Side-chain changes in a minibinder for a Nocardia TetR regulator

The target is a TetR family transcriptional regulator from Nocardia: MTTPTRRPRGRPKQEGLAEQRREQIVQAAYEVFTEQGYRATTVSEIARHAGVGQGTVYRYFDSKVEILREVFDWSAQRGFTALDLEKLAAPVDSFAELSDRIRNLADALTELADQDPRLLKLLAVEASAADPELQQRVVGLEQMLASRIAEALAAGIDNGRIRSGVPARVYGHLLISLVLPGFTDMFYARMTPSLRARHAAAVSDLLERALRNGTAP

The starting binder is: NRAVEEIFDGLLELVRELAGESPRIAMGIYLAAAYLLADAGPEFDDRFEEILDRLREFIPREEQDEAEEKLEEAIRNGEIPPEILERVRRAFR

In silico complex, binder last:
């Protein structure tokens, strides 16, 4: 017995429907991954949450890890907009100006983490543990942040406005090494307000020491 | 070298204050110290090796010899080895 099943509309827009279905699956996977973790999630659970058959999911994605890669890209676009990474590399004329930029970056990361701590745990920790390609993307992001900081500082050193006893590249890696682990602890809900304040003060104090040495004859 | 000494002294104060609170923060401080000391000149080589020894504590025992060589090379090249980052992330699950 055949039931006349018609698409509601959009038959000439089959590419648009396919992209819409793909996004539906990615959003469902995001919700399930962030709620119960990547390893514990099955493709069947993603399909059920998305309201589609498991076979439909496999029409768009060959594996759970491929779905995770799409979730990573989807989520990262939202995070990049909030962080405004291009402004991080703009030249600075002082370590104080650099310190302000690092504080603004930390504030943006904190607000993102407070809104959805599971998202950042998924992106920063679980994705790289699950997939070598995503591991390389996370490392590349961290190196890009260090390079942006170094670029901003290098311009000030080159034009004579900042005096530095260490190379700009060193400051970039040094500062990222200090800042990112604190946010990782925040994602695991292991950072108390007291520890956050002490960590932030510690980073600020180190930048103050660098300013003193960078401006001394 | 005065700048290196001052920044390193600041990092040692952070170790005393914060390292016991969070292994991830402790590792971050040691990584920052390693990047500082790697290009600082030969008078800092002993301190650089001490910092590498501290970083080795975050790596599984069976991987430590190979990972230490990769860690030192990566730090001197301005890179962060993926296996070190993964080890840190696994340690906090």
């Amino acid at each position: 017995m055949t039931t006349p099943t018609r698409r509601p509309r959009g038959r000439p827009k089959q590419e648009g429907l396919a992209e819409q279905r793909r996004e539906q699956i990615v959003q469902a996977a995001y919700e399930v991954f962030t709620e119960q973790g990547y390893r514990a999630t099955t493709v069947s659970e993603i399909a059920r949450h998305a309201g589609v058959g498991q076979g439909t999911v496999y029409r768009y994605f060959d594996s759970k890890v491929e779905i995770l890669r799409e979730v990573f890209d989807w989520s990262a676009q939202r995070g990049f907009t909030a962080l405004d990474l291009e402004k991080l590399a703009a030249p600075v004329d002082s370590f104080a100006e650099l310190s302000d930029r690092i504080r603004n970056l930390a504030d943006a990361l904190t607000e993102l983490a407070d809104q959805d701590p599971r998202l950042l745990k998924l992106l920063a920790v679980e994705a790289s543990a699950a997939d070598p390609e995503l591991q390389q993307r996370v490392v590349g992001l961290e190196q890009m942040l260090a390079s942006r900081i170094a670029e901003a500082l290098a311009a000030g050193i080159d034009n004579g406005r900042i005096r530095s006893g260490v190379p700009a590249r060193v400051y970039g890696h040094l500062l990222i090494s200090l800042v990112l682990p604190g946010f990782t602890d925040m994602f695991y809900a292991r950072m108390t307000p007291s520890l956050r304040a002490r960590h932030a003060a510690a980073v600020s104090d180190l930048l103050e020491r660098a300013l003193r040495n960078g401006t001394a004859p | 070298n005065r700048a290196v000494e001052e920044i390193f002294d600041g990092l040692l104060e952070l170790v005393r204050e914060l390292a016991g609170e969070s292994p991830r923060i402790a590792m971050g401080i040691y990584l920052a110290a390693a990047y500082l000391l790697a290009d600082a000149g030969p008078e800092f080589d002993d301190r650089f090796e001490e910092i590498l020894d501290r970083l080795r504590e975050f790596i599984p025992r069976e991987e430590q010899d190979e990972a230490e060589e990769k860690l030192e090379e990566a730090i001197r090249n301005g890179e962060i080895p993926p296996e070190i980052l993964e080890r840190v992330r696994r340690a906090f699950r």

All structures and effects described here come from computation, and none has been measured in an experiment.

Q: What does I7H, in the binder's first helix, do to the starting design?

A: The predicted effect is strongly negative. I7 rests against target Y171, whereas the histidine mutant cannot be placed reliably on the target. A polar ring probably suits this greasy spot poorly.

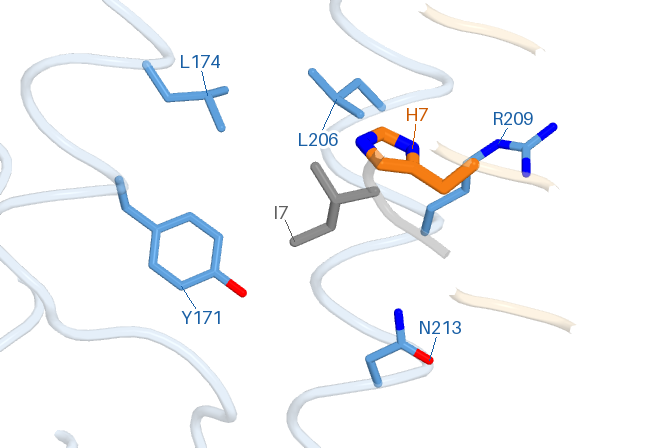
I7H overlaid on the earlier pose, with the old side chain gray, the new one orange, and target Y171, L174, L206, R209 and N213 blue. Only one of the repeated predictions is pictured each time, with dashes for its possible hydrogen bonds; some don't hold up in repeat predictions, and the text doesn't count them.

Q: How does L12E, in the same helix, fare?

A: It is predicted to bind better and becomes the working design. Neither side chain makes a lasting target contact, so the benefit is presumably indirect. Binder R24 gains contact with target P181 and a hydrogen bond to T184, while binder D39 trades its salt bridge with target R169 for contact with P167.

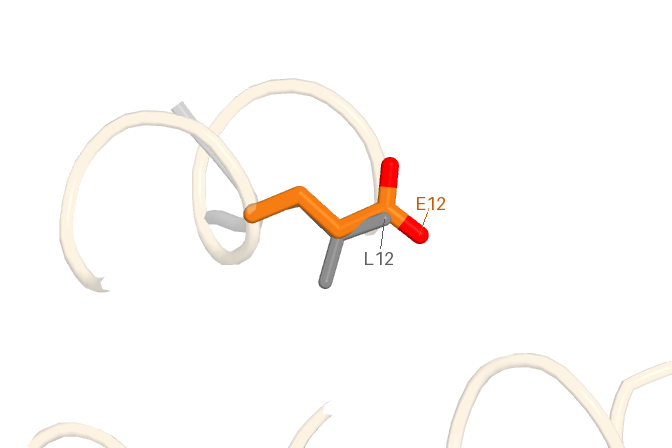
L12E, with no target residue near enough to be drawn.

Q: With E12 in place, what follows from I7E?

A: A large loss is predicted. In the working design, I7 nestles among target V166, Y171, L174, L206 and A210; with glutamate, no dependable binding arrangement emerges. Both this change and histidine suggest that the pocket needs a nonpolar occupant.

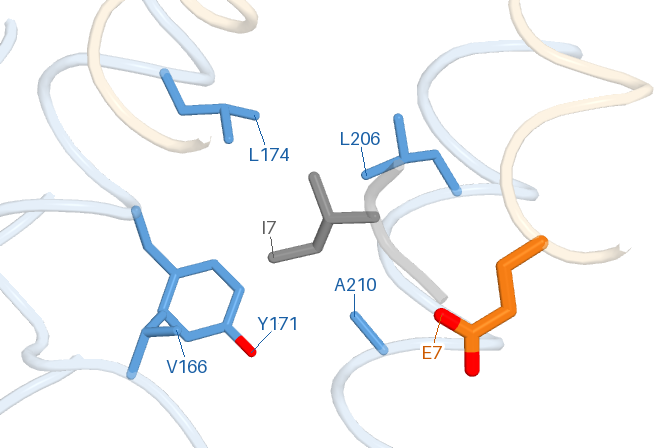
I7E overlaid on the earlier pose, among target V166, Y171, L174, L206 and A210.

Q: What is the effect of L36N, in the binder's second helix?

A: This mutant is expected to be a much weaker binder. L36 only grazes target V166, V170 and L174, yet asparagine leaves the binder's placement uncertain. Leucine may help cover this hydrophobic patch or support the binder's own fold.

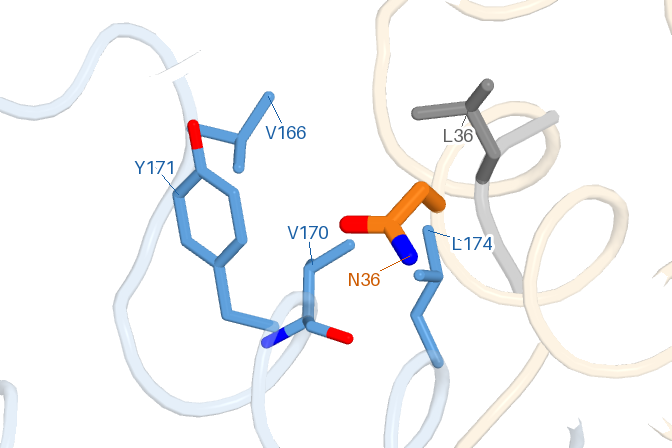
L36N on the earlier pose, near target V166, V170, Y171 and L174.

Q: L18I swaps a first-helix leucine for its isomer. What happens?

A: The mutant is predicted to bind worse. Isoleucine keeps leucine's contacts with target R198 and H199 and adds L195, but binder E6 loses target N213 and binder L14 loses target L178. Branching next to the backbone may disturb how the helix sits.

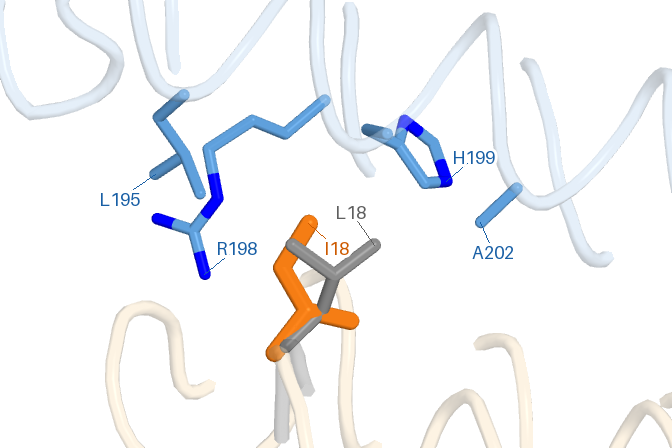
L18I beside target L195, R198, H199 and A202.

Q: How does L11Y, also in the first helix, compare with the working design?

A: It is predicted to be very damaging. L11 touches target L178 and L206, while tyrosine retains only L206. Binder E6 and E79 also lose their contacts with target N213 and R169, respectively. The large, hydroxyl-tipped ring probably fits poorly in leucine's space.

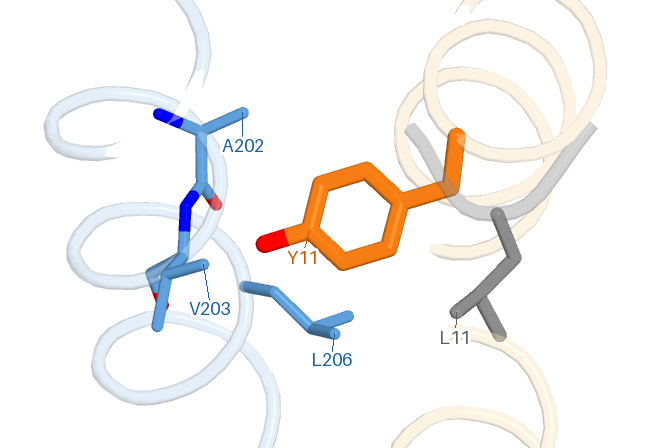
L11Y near target A202, V203 and L206, with the old binder overlaid on the new pose.

Q: D39L removes a charge from the second helix. What is the result?

A: The result is a large predicted loss. D39 lies against target P167 and V170, and the leucine mutant has no trustworthy pose. Aspartate may complement the nearby positive charge of target R169, although the working design lacks that salt bridge.

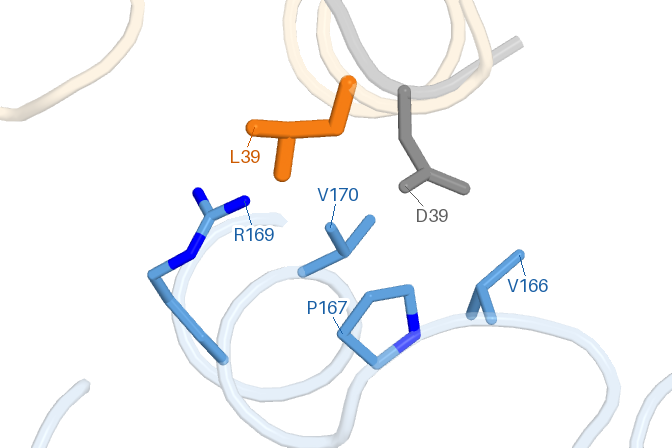
D39L on the earlier pose, with target V166, P167, R169 and V170.

Q: What does K70A do in the binder's fourth helix?

A: Its predicted effect is negative. K70 leans on target V139 and forms a salt bridge with E142. Alanine, short and uncharged, does neither, which likely accounts for the loss.

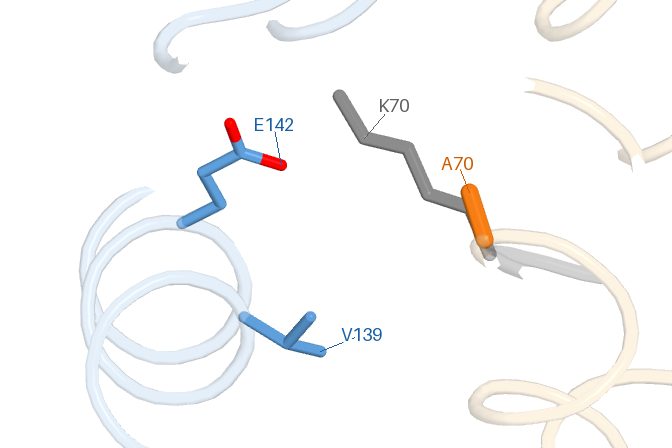
K70A opposite target V139 and E142.

Q: What comes of adding a hydroxyl one turn along, with A74S?

A: The mutant is predicted to bind far worse. The light contact of A74 with target Q143 disappears and the binder shifts. Binder R24 gains a salt bridge to target D185, but loses its hydrogen bond to T184 and nears the like-charged R190. Binder I7 and L14 lose target L206 and L178, respectively. The shift may be the real cost, though the contacts do not show why serine causes it.

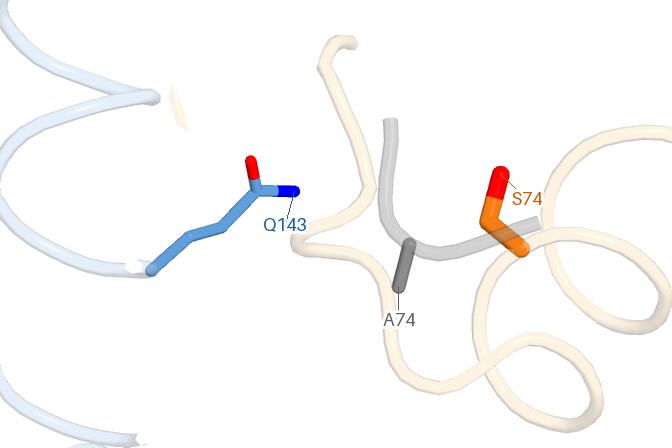
A74S next to target Q143.

Q: G10S adds a side chain to the first helix. How does it fare?

A: A weaker binder is expected. G10 just brushes target L206 and R209. Serine presses on L206, while binder I7 and L11 lose that residue and binder A3 loses target G165. Glycine seems to let the helix approach more closely.

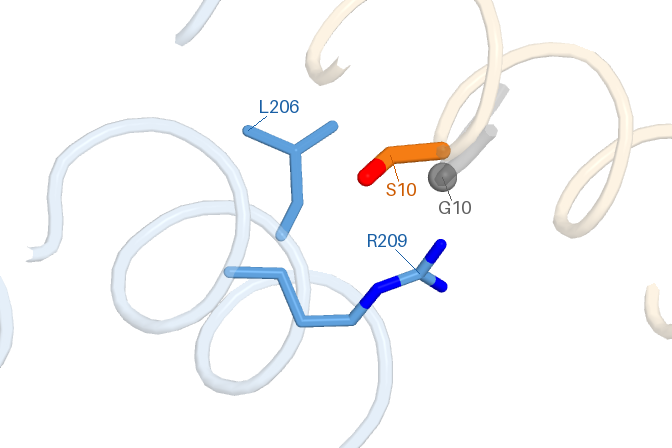
G10S beside target L206 and R209.

Q: What happens with A32R, in the second helix?

A: The change is predicted to be severely damaging. A32 sits against target L174 and L178, and with arginine the complex cannot be modelled convincingly. These leucines probably offer neither room for a long side chain nor a partner for its charge.

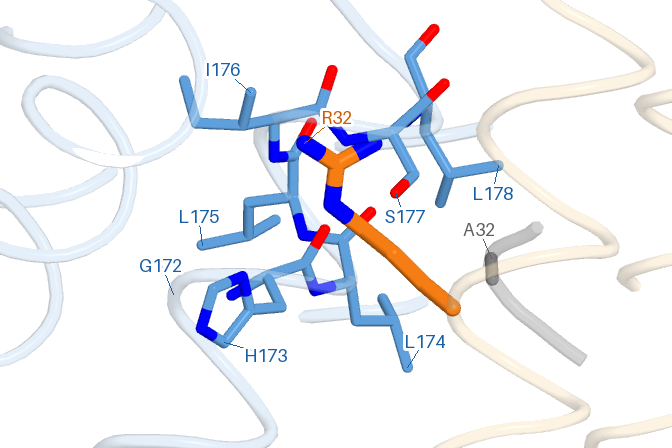
A32R on the earlier pose, against target residues G172 through L178.

Q: And E79M, in a binder loop?

A: It is predicted to be tolerated, with no clear gain, so E79 stays. Glutamate touches and hydrogen-bonds to target H173 and has a backbone hydrogen bond to R169. Methionine instead lies along target R169, V170 and H173, and this packing may offset the lost bonds.

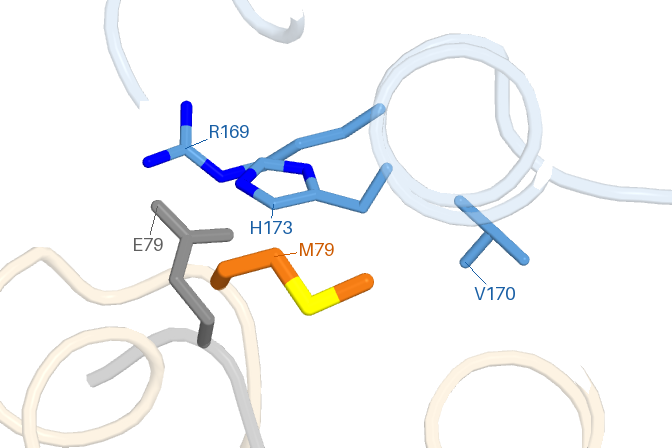
E79M with target R169, V170 and H173.

Q: What does M27L do in the second helix?

A: Predicted binding is about the same, and M27 is kept. Methionine rests on target P181, which leucine only skims. The closeness of this contact appears to matter little.

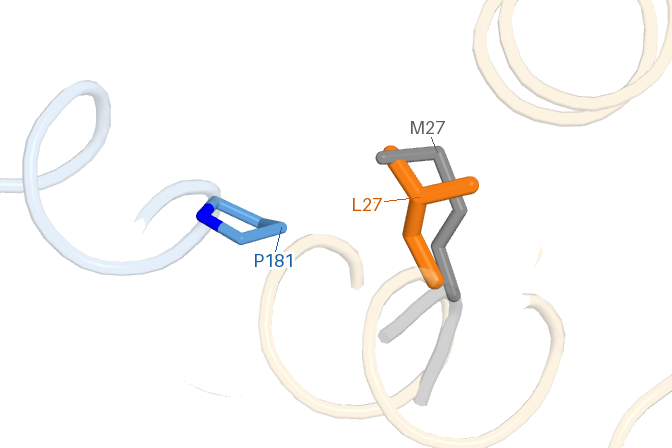
M27L next to target P181.

Q: E13D shortens an acidic side chain in the first helix. What is its effect?

A: The predicted effect is strongly negative. E13 forms a salt bridge with target R209 while lying near the negative D205; the aspartate mutant finds no reliable placement. Glutamate's extra length may be needed to reach the arginine while limiting repulsion.

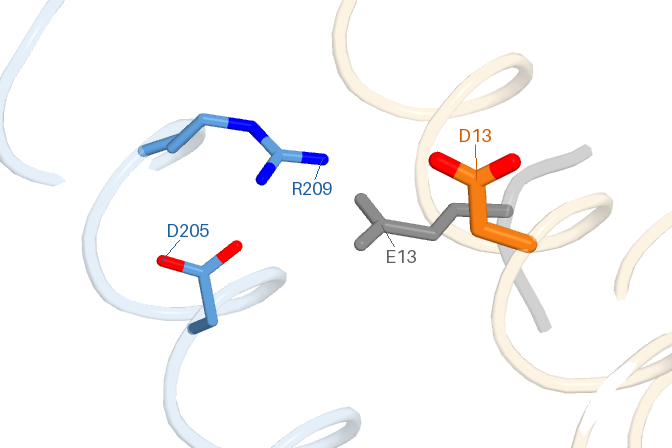
E13D on the earlier pose, near target D205 and R209.

Q: How does a flexible side chain fare at binder position 18, in L18M?

A: The predicted effect is neutral, and the change is not carried forward. Like leucine, methionine meets target R198 and H199, and so seems an adequate substitute. Binder E79 loses its hydrogen bonds to target R169 and H173, again at no evident cost.

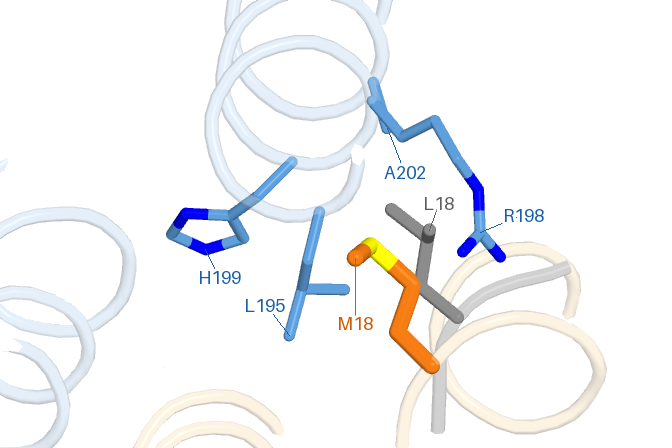
L18M beside target L195, R198, H199 and A202.

Q: What follows from E69D, in the fourth helix?

A: A much weaker binder is expected. E69 hydrogen-bonds to target Q135, which aspartate seems too short to reach. The binder shifts, breaking the salt bridge from its K70 to target E142 and the contact of its L14 with target L178. Binder R24 leaves target P181 and pairs with D185, apparently without making up the loss.

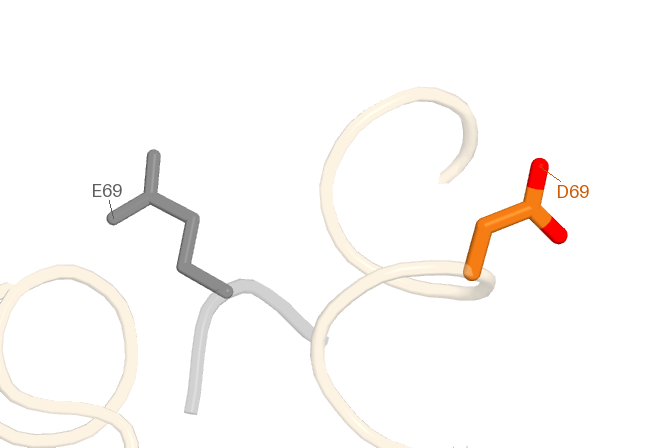
E69D with the old binder overlaid on the new pose and no target residue close enough to draw.

Q: What does an aromatic ring do at binder position 18, in L18F?

A: It is predicted to be advantageous and joins the working design. Phenylalanine keeps target R198 and H199 and adds L195 and A202. Binder E17 now has a salt bridge to target R198 in place of a backbone hydrogen bond, and binder R24 and I25 reach target Y188 and P181, respectively. The ring's broader coverage plausibly outweighs the contacts lost between binder E6 and target N213 and between binder I7 and target L206.

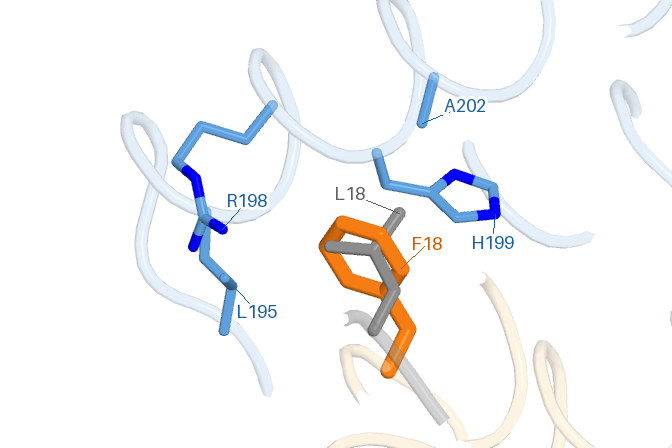
L18F beside target L195, R198, H199 and A202.

The best design overall carries L12E and L18F, has a confidently modelled interface, and is predicted to bind far better than the start: NRAVEEIFDGLEELVREFAGESPRIAMGIYLAAAYLLADAGPEFDDRFEEILDRLREFIPREEQDEAEEKLEEAIRNGEIPPEILERVRRAFR

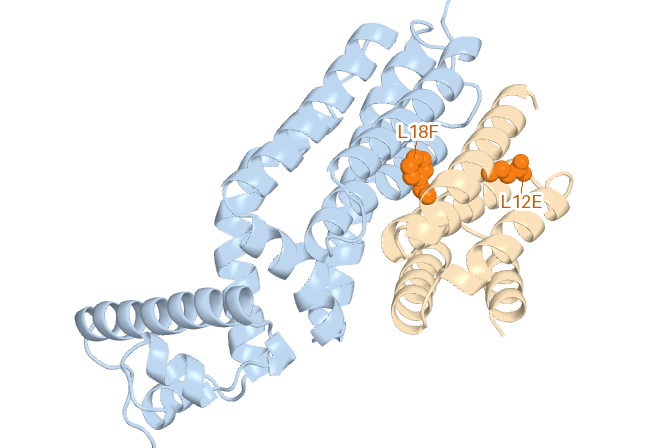
The whole final complex, with the target pale blue, the binder pale orange and the changed side chains, E12 and F18, as orange spheres.

The predictions favor a binder that covers the target's hydrophobic face around V166, L174, L178 and L206 with closely fitting nonpolar side chains. On the binder, that means isoleucine at 7 and leucine at 11 and 36, with the small G10 and A32 where space seems tight. At binder position 18, phenylalanine does best of the residues tried, spanning target L195, R198, H199 and A202; methionine matches leucine, and isoleucine falls short.

Around this core, the predictions favor charged side chains long enough to reach their partners: binder E13 to target R209, binder K70 to target E142, and binder E69 to target Q135. They also favor keeping binder D39 and A74, and placing glutamate at 12, although it has no lasting target contact. Binder positions 27 and 79 allow some freedom. The changes to avoid are those that put polar, charged or oversized groups on the hydrophobic face, or shorten the side chains that make those outer pairings.